# Sensor of ECF-type sigma factor: a design review of a 90-residue minibinder

The target is the sensor of ECF-type sigma factor from a Flavobacteriales bacterium.

Target sequence: MNFKTTLIALLCPLFMFSQNISDKKREKIESQKIAFITNQLDLTSEEAQVFWPVYNEFSKEMKSLHNEKKENSKEIRKNIENMSDSEIAKVLEKIFVIEQKELDVKKKYNLKFQKILSTQKVAKLYRAEREFKKELLNRIRKGGEKPNHKKR

Starting binder sequence: EVYLDDEIISQAQLFYAVENTLQKGEREVTLYKDGKEIKTIELSKEQQDKLKKIYEKLEKDLEESLDPTEMLKYIDKYAEELKKVLEEAQ

Computed backbone of the complex, before any changes:
Amino acid sequence: MNFKTTLIALLCPLFMFSQNISDKKREKIESQKIAFITNQLDLTSEEAQVFWPVYNEFSKEMKSLHNEKKENSKEIRKNIENMSDSEIAKVLEKIFVIEQKELDVKKKYNLKFQKILSTQKVAKLYRAEREFKKELLNRIRKGGEKPNHKKR
Amino acid sequence: EVYLDDEIISQAQLFYAVENTLQKGEREVTLYKDGKEIKTIELSKEQQDKLKKIYEKLEKDLEESLDPTEMLKYIDKYAEELKKVLEEAQ
Repeated sequence: MNFKTTLIALLCPLFMFSQNISDKKREKIESQKIAFITNQLDLTSEEAQVFWPVYNEFSKEMKSLHNEKKENSKEIRKNIENMSDSEIAKVLEKIFVIEQKELDVKKKYNLKFQKILSTQKVAKLYRAEREFKKELLNRIRKGGEKPNHKKR
Repeated sequence: EVYLDDEIISQAQLFYAVENTLQKGEREVTLYKDGKEIKTIELSKEQQDKLKKIYEKLEKDLEESLDPTEMLKYIDKYAEELKKVLEEAQ
């Protein structure tokens, strides 16, 4: 058995433990988001069962495009001084193409959500998403100013 | 109400200490534990500039984050980067 094979085998369990702790933290916040949206929209049990799988599909498509846009924006941010005008123009155009795809996905799922929920509840969904992000940021800042949040 | 675990609160306290120093234009970061001052770290100008750049990236990446999972990844990342600068300053 060579040292490289031994090291890989020993490191795998440690990597798995680190991912599990990080995943639980993220799952708890995602669980709170789900509860917040369910409450804000007053979702019935029946609505929730159909809505959440579709919302998860939407989120996956948006995440994929979001990551692609970030990679292209990072290229400009880090390398602009060493890029030709032609290279910059190609990256900017690619970013606009990605933004168009993001809009297309949003419009597609807006229609799908309206097949499941009333139009009023779909508008509340978009409001609830913005409100949850705002509340999460506020709790992070509030926790930094006042170190003990356990009282709530 | 959004509940945050103790690790996230600790990271938030670090962000607050750095933000406070940068807003005042100071070259000292005061760290707190349980609401009490425990340490003051003096910074070179270079270290202050590093903290400012890291904090600006944190604010931008949090604002542009798509979901809470991405936000938590950035919080972990930038908390670690800030700690490294403060450790070098000690």

Both the structures and the binding outcomes described here are computed, not measured at the bench.

## Tryptophan at Tyr55 and Leu62, valine at Met71

With tryptophan in place of Tyr55 and Leu62, and valine in place of Met71, the binder is predicted to bind far worse, so the starting design remains the current lead. Leu62, on the binder's second helix, rests against the target's Leu137, and Met71, on the third, covers Leu136 and Leu137. Tyr55 only grazes Arg141. The mutant has no reliable modelled placement on the target. Swapping side-chain sizes on a greasy surface may spoil its fit, though the three mutations cannot be separated.

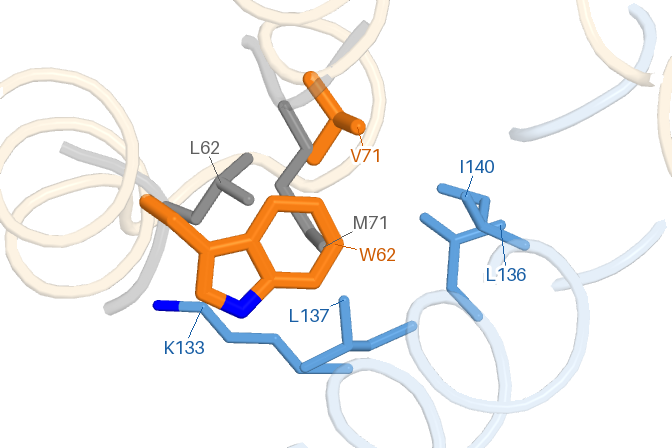
Tryptophan in place of Leu62 and valine in place of Met71, near the target's Lys133, Leu136, Leu137 and Ile140; old side chains are gray, new ones orange and target residues blue. These views use one predicted model apiece and draw its polar contacts as dashes; only those that persist from model to model count as bonds in the text.

## Glutamate at Ala12

Glutamate in place of Ala12 is predicted to make binding far worse, and the current lead stands. Ala12 sits on the binder's first helix, where its small side chain lies against the target's Ile140. The mutant loses any dependable docked arrangement. A likely reason is that a longer, charged side chain suits neither the limited space nor the greasy neighbor.

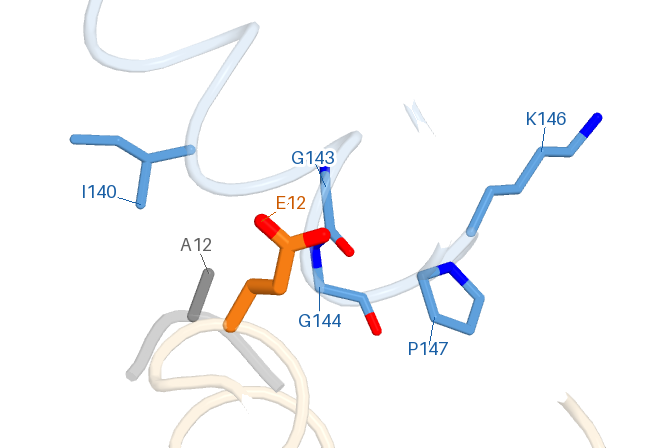
Glutamate in place of Ala12, laid onto the earlier design's pose, near the target's Ile140, Gly143, Gly144, Lys146 and Pro147.

## Tryptophan at Tyr55, histidine at Glu59, methionine at Lys73

This round puts tryptophan in place of Tyr55, histidine in place of Glu59 and methionine in place of Lys73; the modelled interface deteriorates severely, and the mutations are dropped. Glu59, on the second helix, forms a salt bridge with the target's Arg141. Tyr55 and Lys73 make only marginal contact, with Arg141 and Arg26 respectively. No trustworthy position on the target survives. Histidine lacks glutamate's firm negative charge, so losing the pairing with Arg141 probably contributes, but the share due to each mutation is unknown.

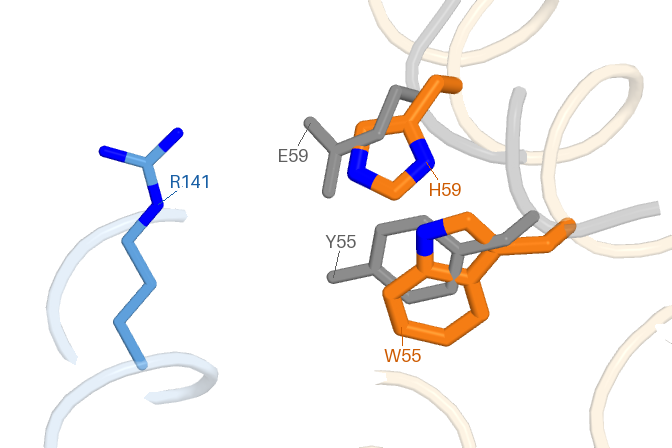
Histidine in place of Glu59 and tryptophan in place of Tyr55, near the target's Arg141.

## Asparagine at Leu4, tyrosine at Gly35, aspartate at Leu72

Asparagine in place of Leu4, tyrosine in place of Gly35 and aspartate in place of Leu72 together are predicted to bind far worse, leaving the current lead unchanged. Leu4, in the binder's opening loop, covers the target's Arg139 and Ile140. Leu72, on the third helix, lies over Lys25, Arg26 and Ile29, while Gly35 has no lasting contact. The model cannot place the mutant with confidence. Two greasy contacts become polar or charged, which plausibly costs more than any attraction between aspartate and the nearby basic residues returns.

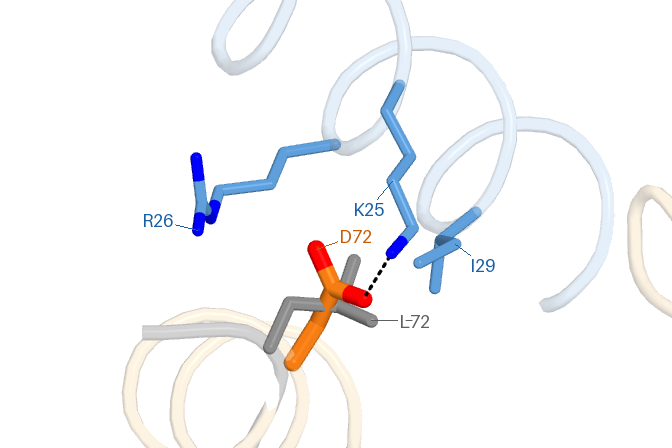
Aspartate in place of Leu72, near the target's Lys25, Arg26 and Ile29.

## Asparagine at Tyr3, valine at Tyr16, aspartate at Glu64

With asparagine in place of Tyr3, valine in place of Tyr16 and aspartate in place of Glu64, the binder is predicted to bind much worse, and none of the three is kept. Tyr3, in the opening loop, hydrogen-bonds through its backbone to the target's Gln32. Tyr16, on the first helix, covers Gly144 and Glu145, and Glu64 lies at the margin near His66 and Lys133. The mutant's docking is left unresolved. Valine is much smaller than tyrosine, so lost coverage at position 16 may matter, but the combination hides which change does the damage.

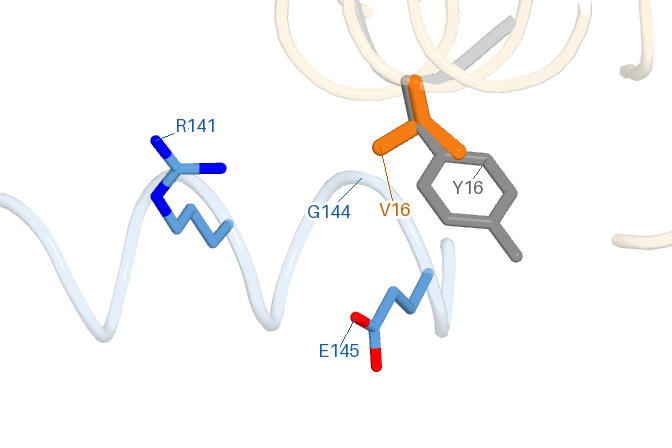
Valine in place of Tyr16, laid onto the earlier design's pose, near the target's Arg141, Gly144 and Glu145.

## Glycine at Glu1

Glycine in place of Glu1 is predicted to make binding far better, and it becomes the current lead. Glu1 opens the binder's first loop, with its negative charge close to the target's Glu135. Glycine leaves only slight contact with Gln32 and Glu135. Elsewhere, the binder's Gln13 now touches Gly143 and its Phe15 reaches Ile140. Since this is the only mutation, the gain belongs to it; relief of the repulsion between like charges is the likely cause.

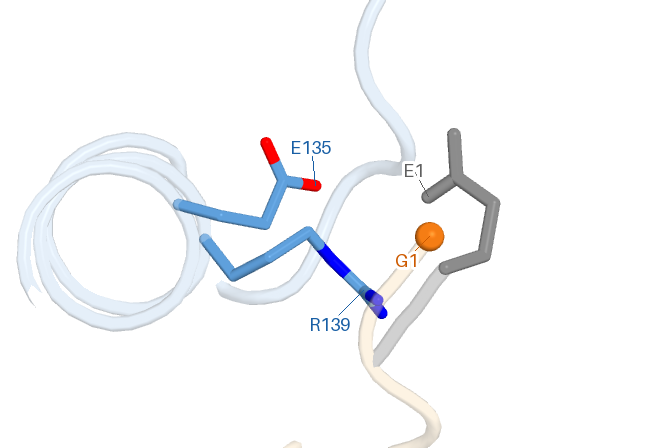
Glycine in place of Glu1, near the target's Glu135 and Arg139.

## Tyrosine at Glu64 and Leu72, phenylalanine at Tyr74

Tyrosine in place of Glu64 and Leu72, with phenylalanine in place of Tyr74, is predicted to bind far worse than the glycine-bearing lead, which is retained. Leu72 covers the target's Lys25 and Ile29, and Tyr74, also on the third helix, hydrogen-bonds to Lys70. Glu64 is peripheral. Once more, no well-defined complex emerges. Phenylalanine has no hydroxyl with which to keep the bond to Lys70, a probable but not isolated part of the loss.

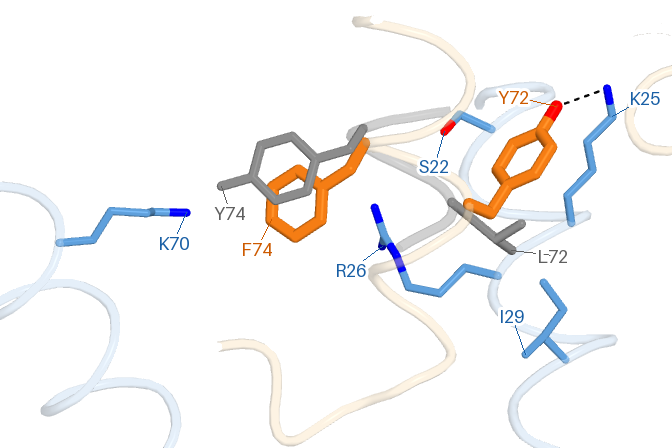
Tyrosine in place of Leu72 and phenylalanine in place of Tyr74, near the target's Ser22, Lys25, Arg26, Ile29 and Lys70.

## Asparagine at Gln13

Asparagine in place of Gln13 is predicted to bind far worse, so glutamine stays. On the first helix, Gln13 touches the target's Gly143; the shorter asparagine touches Gly144 instead, and the binder's Glu7 gains contact with Lys25. These modest shifts do not account for so large a drop.

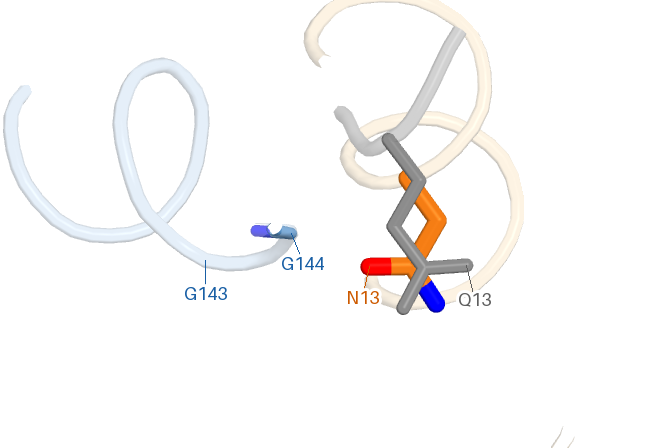
Asparagine in place of Gln13, near the target's Gly143 and Gly144.

## Glutamate at Tyr3

Glutamate in place of Tyr3 is predicted to make binding far worse, and the current lead is unchanged. The backbone hydrogen bond from position 3 to the target's Gln32 survives. On the first helix, Gln13 moves from Gly143 to Gly144, while Tyr16 gains contact with Gly144 and Glu145. The listed contacts therefore leave the loss unexplained, though they show that keeping this backbone bond is not enough.

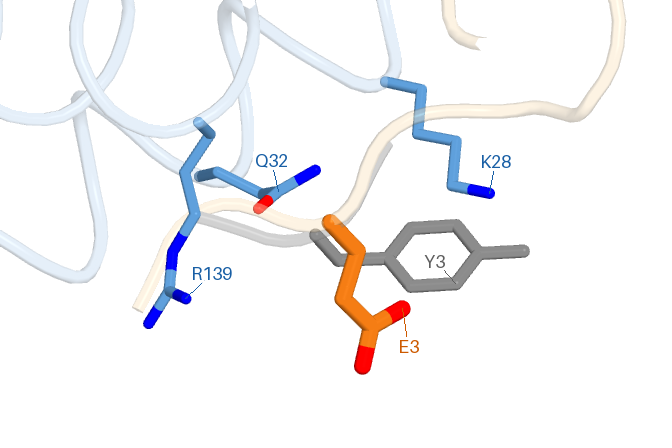
Glutamate in place of Tyr3, near the target's Lys28, Gln32 and Arg139.

## Isoleucine at Val2, alanine at Gln11, arginine at Glu19

With isoleucine in place of Val2, alanine in place of Gln11 and arginine in place of Glu19, the binder is predicted to bind better, and all three mutations enter the current lead. Val2, in the opening loop, touches the target's Phe132 and Glu135 and bonds through its backbone to Arg139. Isoleucine keeps all of that and adds Leu136. Position 11 has no steady contact before or after, and Arg19 only skims Arg141. Asp5 also gains a salt bridge with Lys28, while a few first-helix contacts disappear. Isoleucine's extra bulk offers a plausible reason, but the gain belongs to the set.

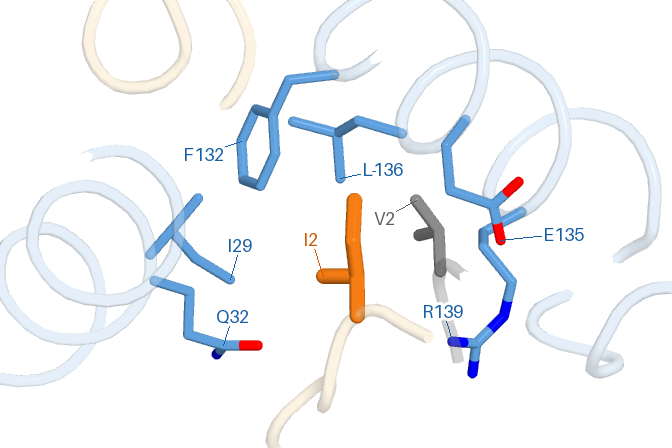
Isoleucine in place of Val2, near the target's Ile29, Gln32, Phe132, Glu135, Leu136 and Arg139.

## Glycine at Leu31, glutamine at Pro68, tyrosine at Asp76

Glycine in place of Leu31, glutamine in place of Pro68 and tyrosine in place of Asp76 are together predicted to bind far worse, and the current lead holds. Pro68, at the start of the third helix, nestles among the target's Ile29, Glu30, Lys33, Phe132 and Leu136. Glutamine keeps Lys33 and Phe132, adds Phe36 and loses the rest. Tyr76 trades a salt bridge with Arg26 for contact with Ile29 and a hydrogen bond to Gln32. Leu31 lies away from the interface. The binder also docks differently, so the blame cannot be divided; a polar side chain replacing proline in a largely greasy pocket is one likely factor.

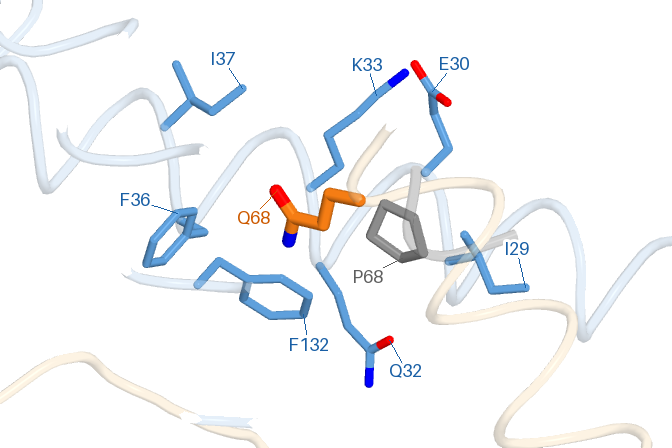
Glutamine in place of Pro68, near the target's Ile29, Glu30, Gln32, Lys33, Phe36, Ile37 and Phe132.

## Phenylalanine at Thr69

Phenylalanine in place of Thr69 is predicted to bind worse, so threonine remains. Thr69, early in the third helix, touches the target's Arg26 and hydrogen-bonds to Glu30 through both side chain and backbone. Phenylalanine keeps Arg26 but loses both bonds, and the salt bridge between the binder's Asp5 and Lys28 goes too. Phenylalanine's side chain cannot hydrogen-bond, which probably explains part of the decline.

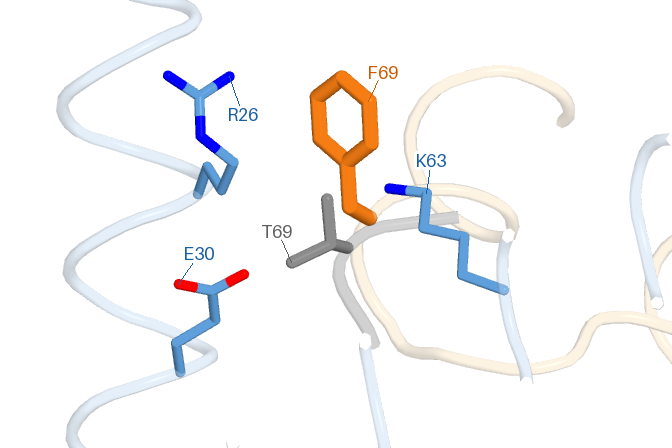
Phenylalanine in place of Thr69, near the target's Arg26, Glu30 and Lys63.

## Arginine at Tyr32

Arginine in place of Tyr32 leaves predicted binding about the same, and it is not carried forward. This residue sits on the binder's first strand, without steady target contact in either version. Its distance from the interface fits the flat result.

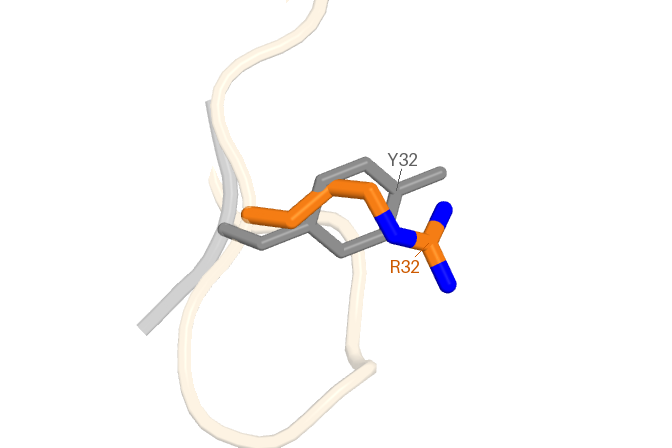
Arginine in place of Tyr32, with no target residue close enough to be drawn.

## Glutamine at Glu7

Glutamine in place of Glu7 leaves the modelled interface essentially level, and the current lead keeps glutamate. Glu7, on the first helix, touches the target's Lys25 and forms a salt bridge with it. Glutamine gives up the charge but hydrogen-bonds to Lys25 and to the backbone of Asn20, and also touches Ile21. The new polar contacts may offset the lost salt bridge, along with the loss of Asp5's pairing with Lys28.

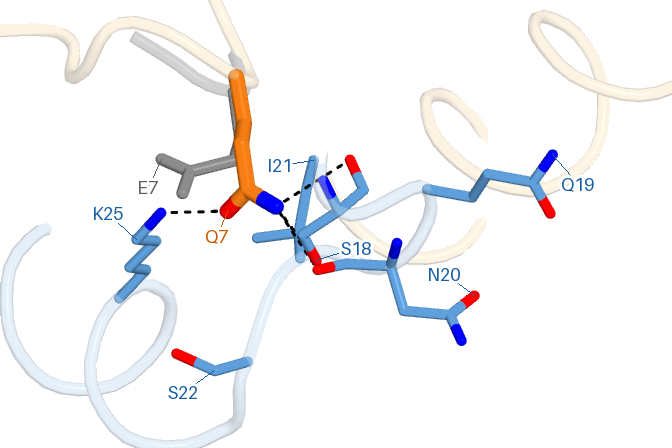
Glutamine in place of Glu7, near the target's Ser18, Gln19, Asn20, Ile21, Ser22 and Lys25.

## Threonine at Ile8, valine at Ile38, phenylalanine at Thr69

Threonine in place of Ile8, valine in place of Ile38 and phenylalanine in place of Thr69 together give predicted binding about equal to the current lead, which is kept. Phe69 again loses the bonds to the target's Glu30. Meanwhile Thr8 hydrogen-bonds to Lys25, where Ile8 had only brushed Ile140, and position 38 stays out of contact. The pose shifts, bringing Tyr3 onto Lys28 and Met71 onto Lys133. These gains may compensate for the losses at position 69, but no single mutation can be credited.

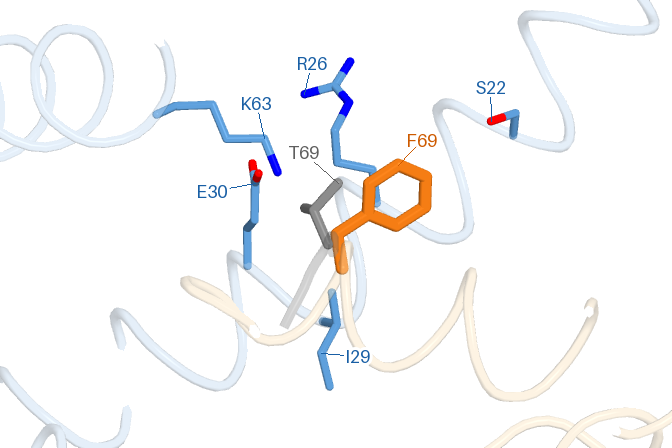
Phenylalanine in place of Thr69, near the target's Ser22, Arg26, Ile29, Glu30 and Lys63.

## The overall best design

The best design carries glycine at position 1, isoleucine at 2, alanine at 11 and arginine at 19. It is predicted to bind far better than the starting binder, with a confidently modelled interface.

Final binder sequence: GIYLDDEIISAAQLFYAVRNTLQKGEREVTLYKDGKEIKTIELSKEQQDKLKKIYEKLEKDLEESLDPTEMLKYIDKYAEELKKVLEEAQ

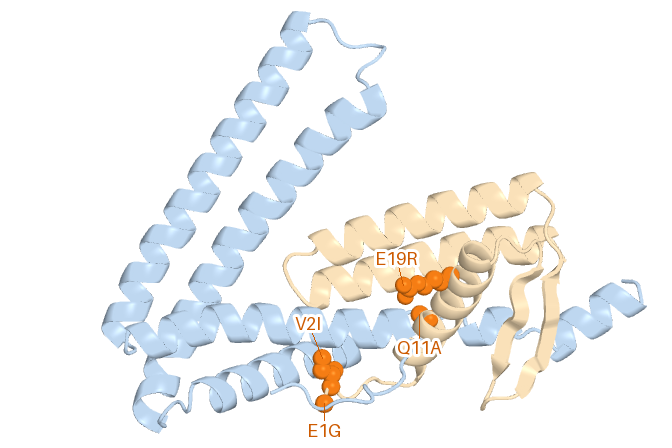
The whole final complex, with the target in pale blue, the binder in pale orange and the side chains that differ from the start as orange spheres.

## What this target wants from a binder

The predictions favor a binder that presents a greasy face to the target's Ile29, Phe132, Leu136, Leu137 and Ile140. Isoleucine at position 2, proline at 68, leucine at 62 and 72, and methionine at 71 supply it in the best design. Polar or resized replacements at the last four appear only in losing combinations, so their individual importance is likely rather than proven.

Around that face, polar groups need matching partners. Thr69 suits Glu30, and phenylalanine there is worse alone, though tolerated alongside other changes. Glu59 facing Arg141 and Tyr74 facing Lys70 look worth keeping, again on evidence from combinations. At position 7, near Lys25, glutamate and glutamine serve about equally well.

The clearest warning is to keep negative charge away from Glu135: removing Glu1 alone brings a large predicted gain. Position 12 favors a small side chain over glutamate. Tyr3 and Gln13 are best left alone, even though their contacts do not show why. Positions without target contact, such as 32, offer little to gain.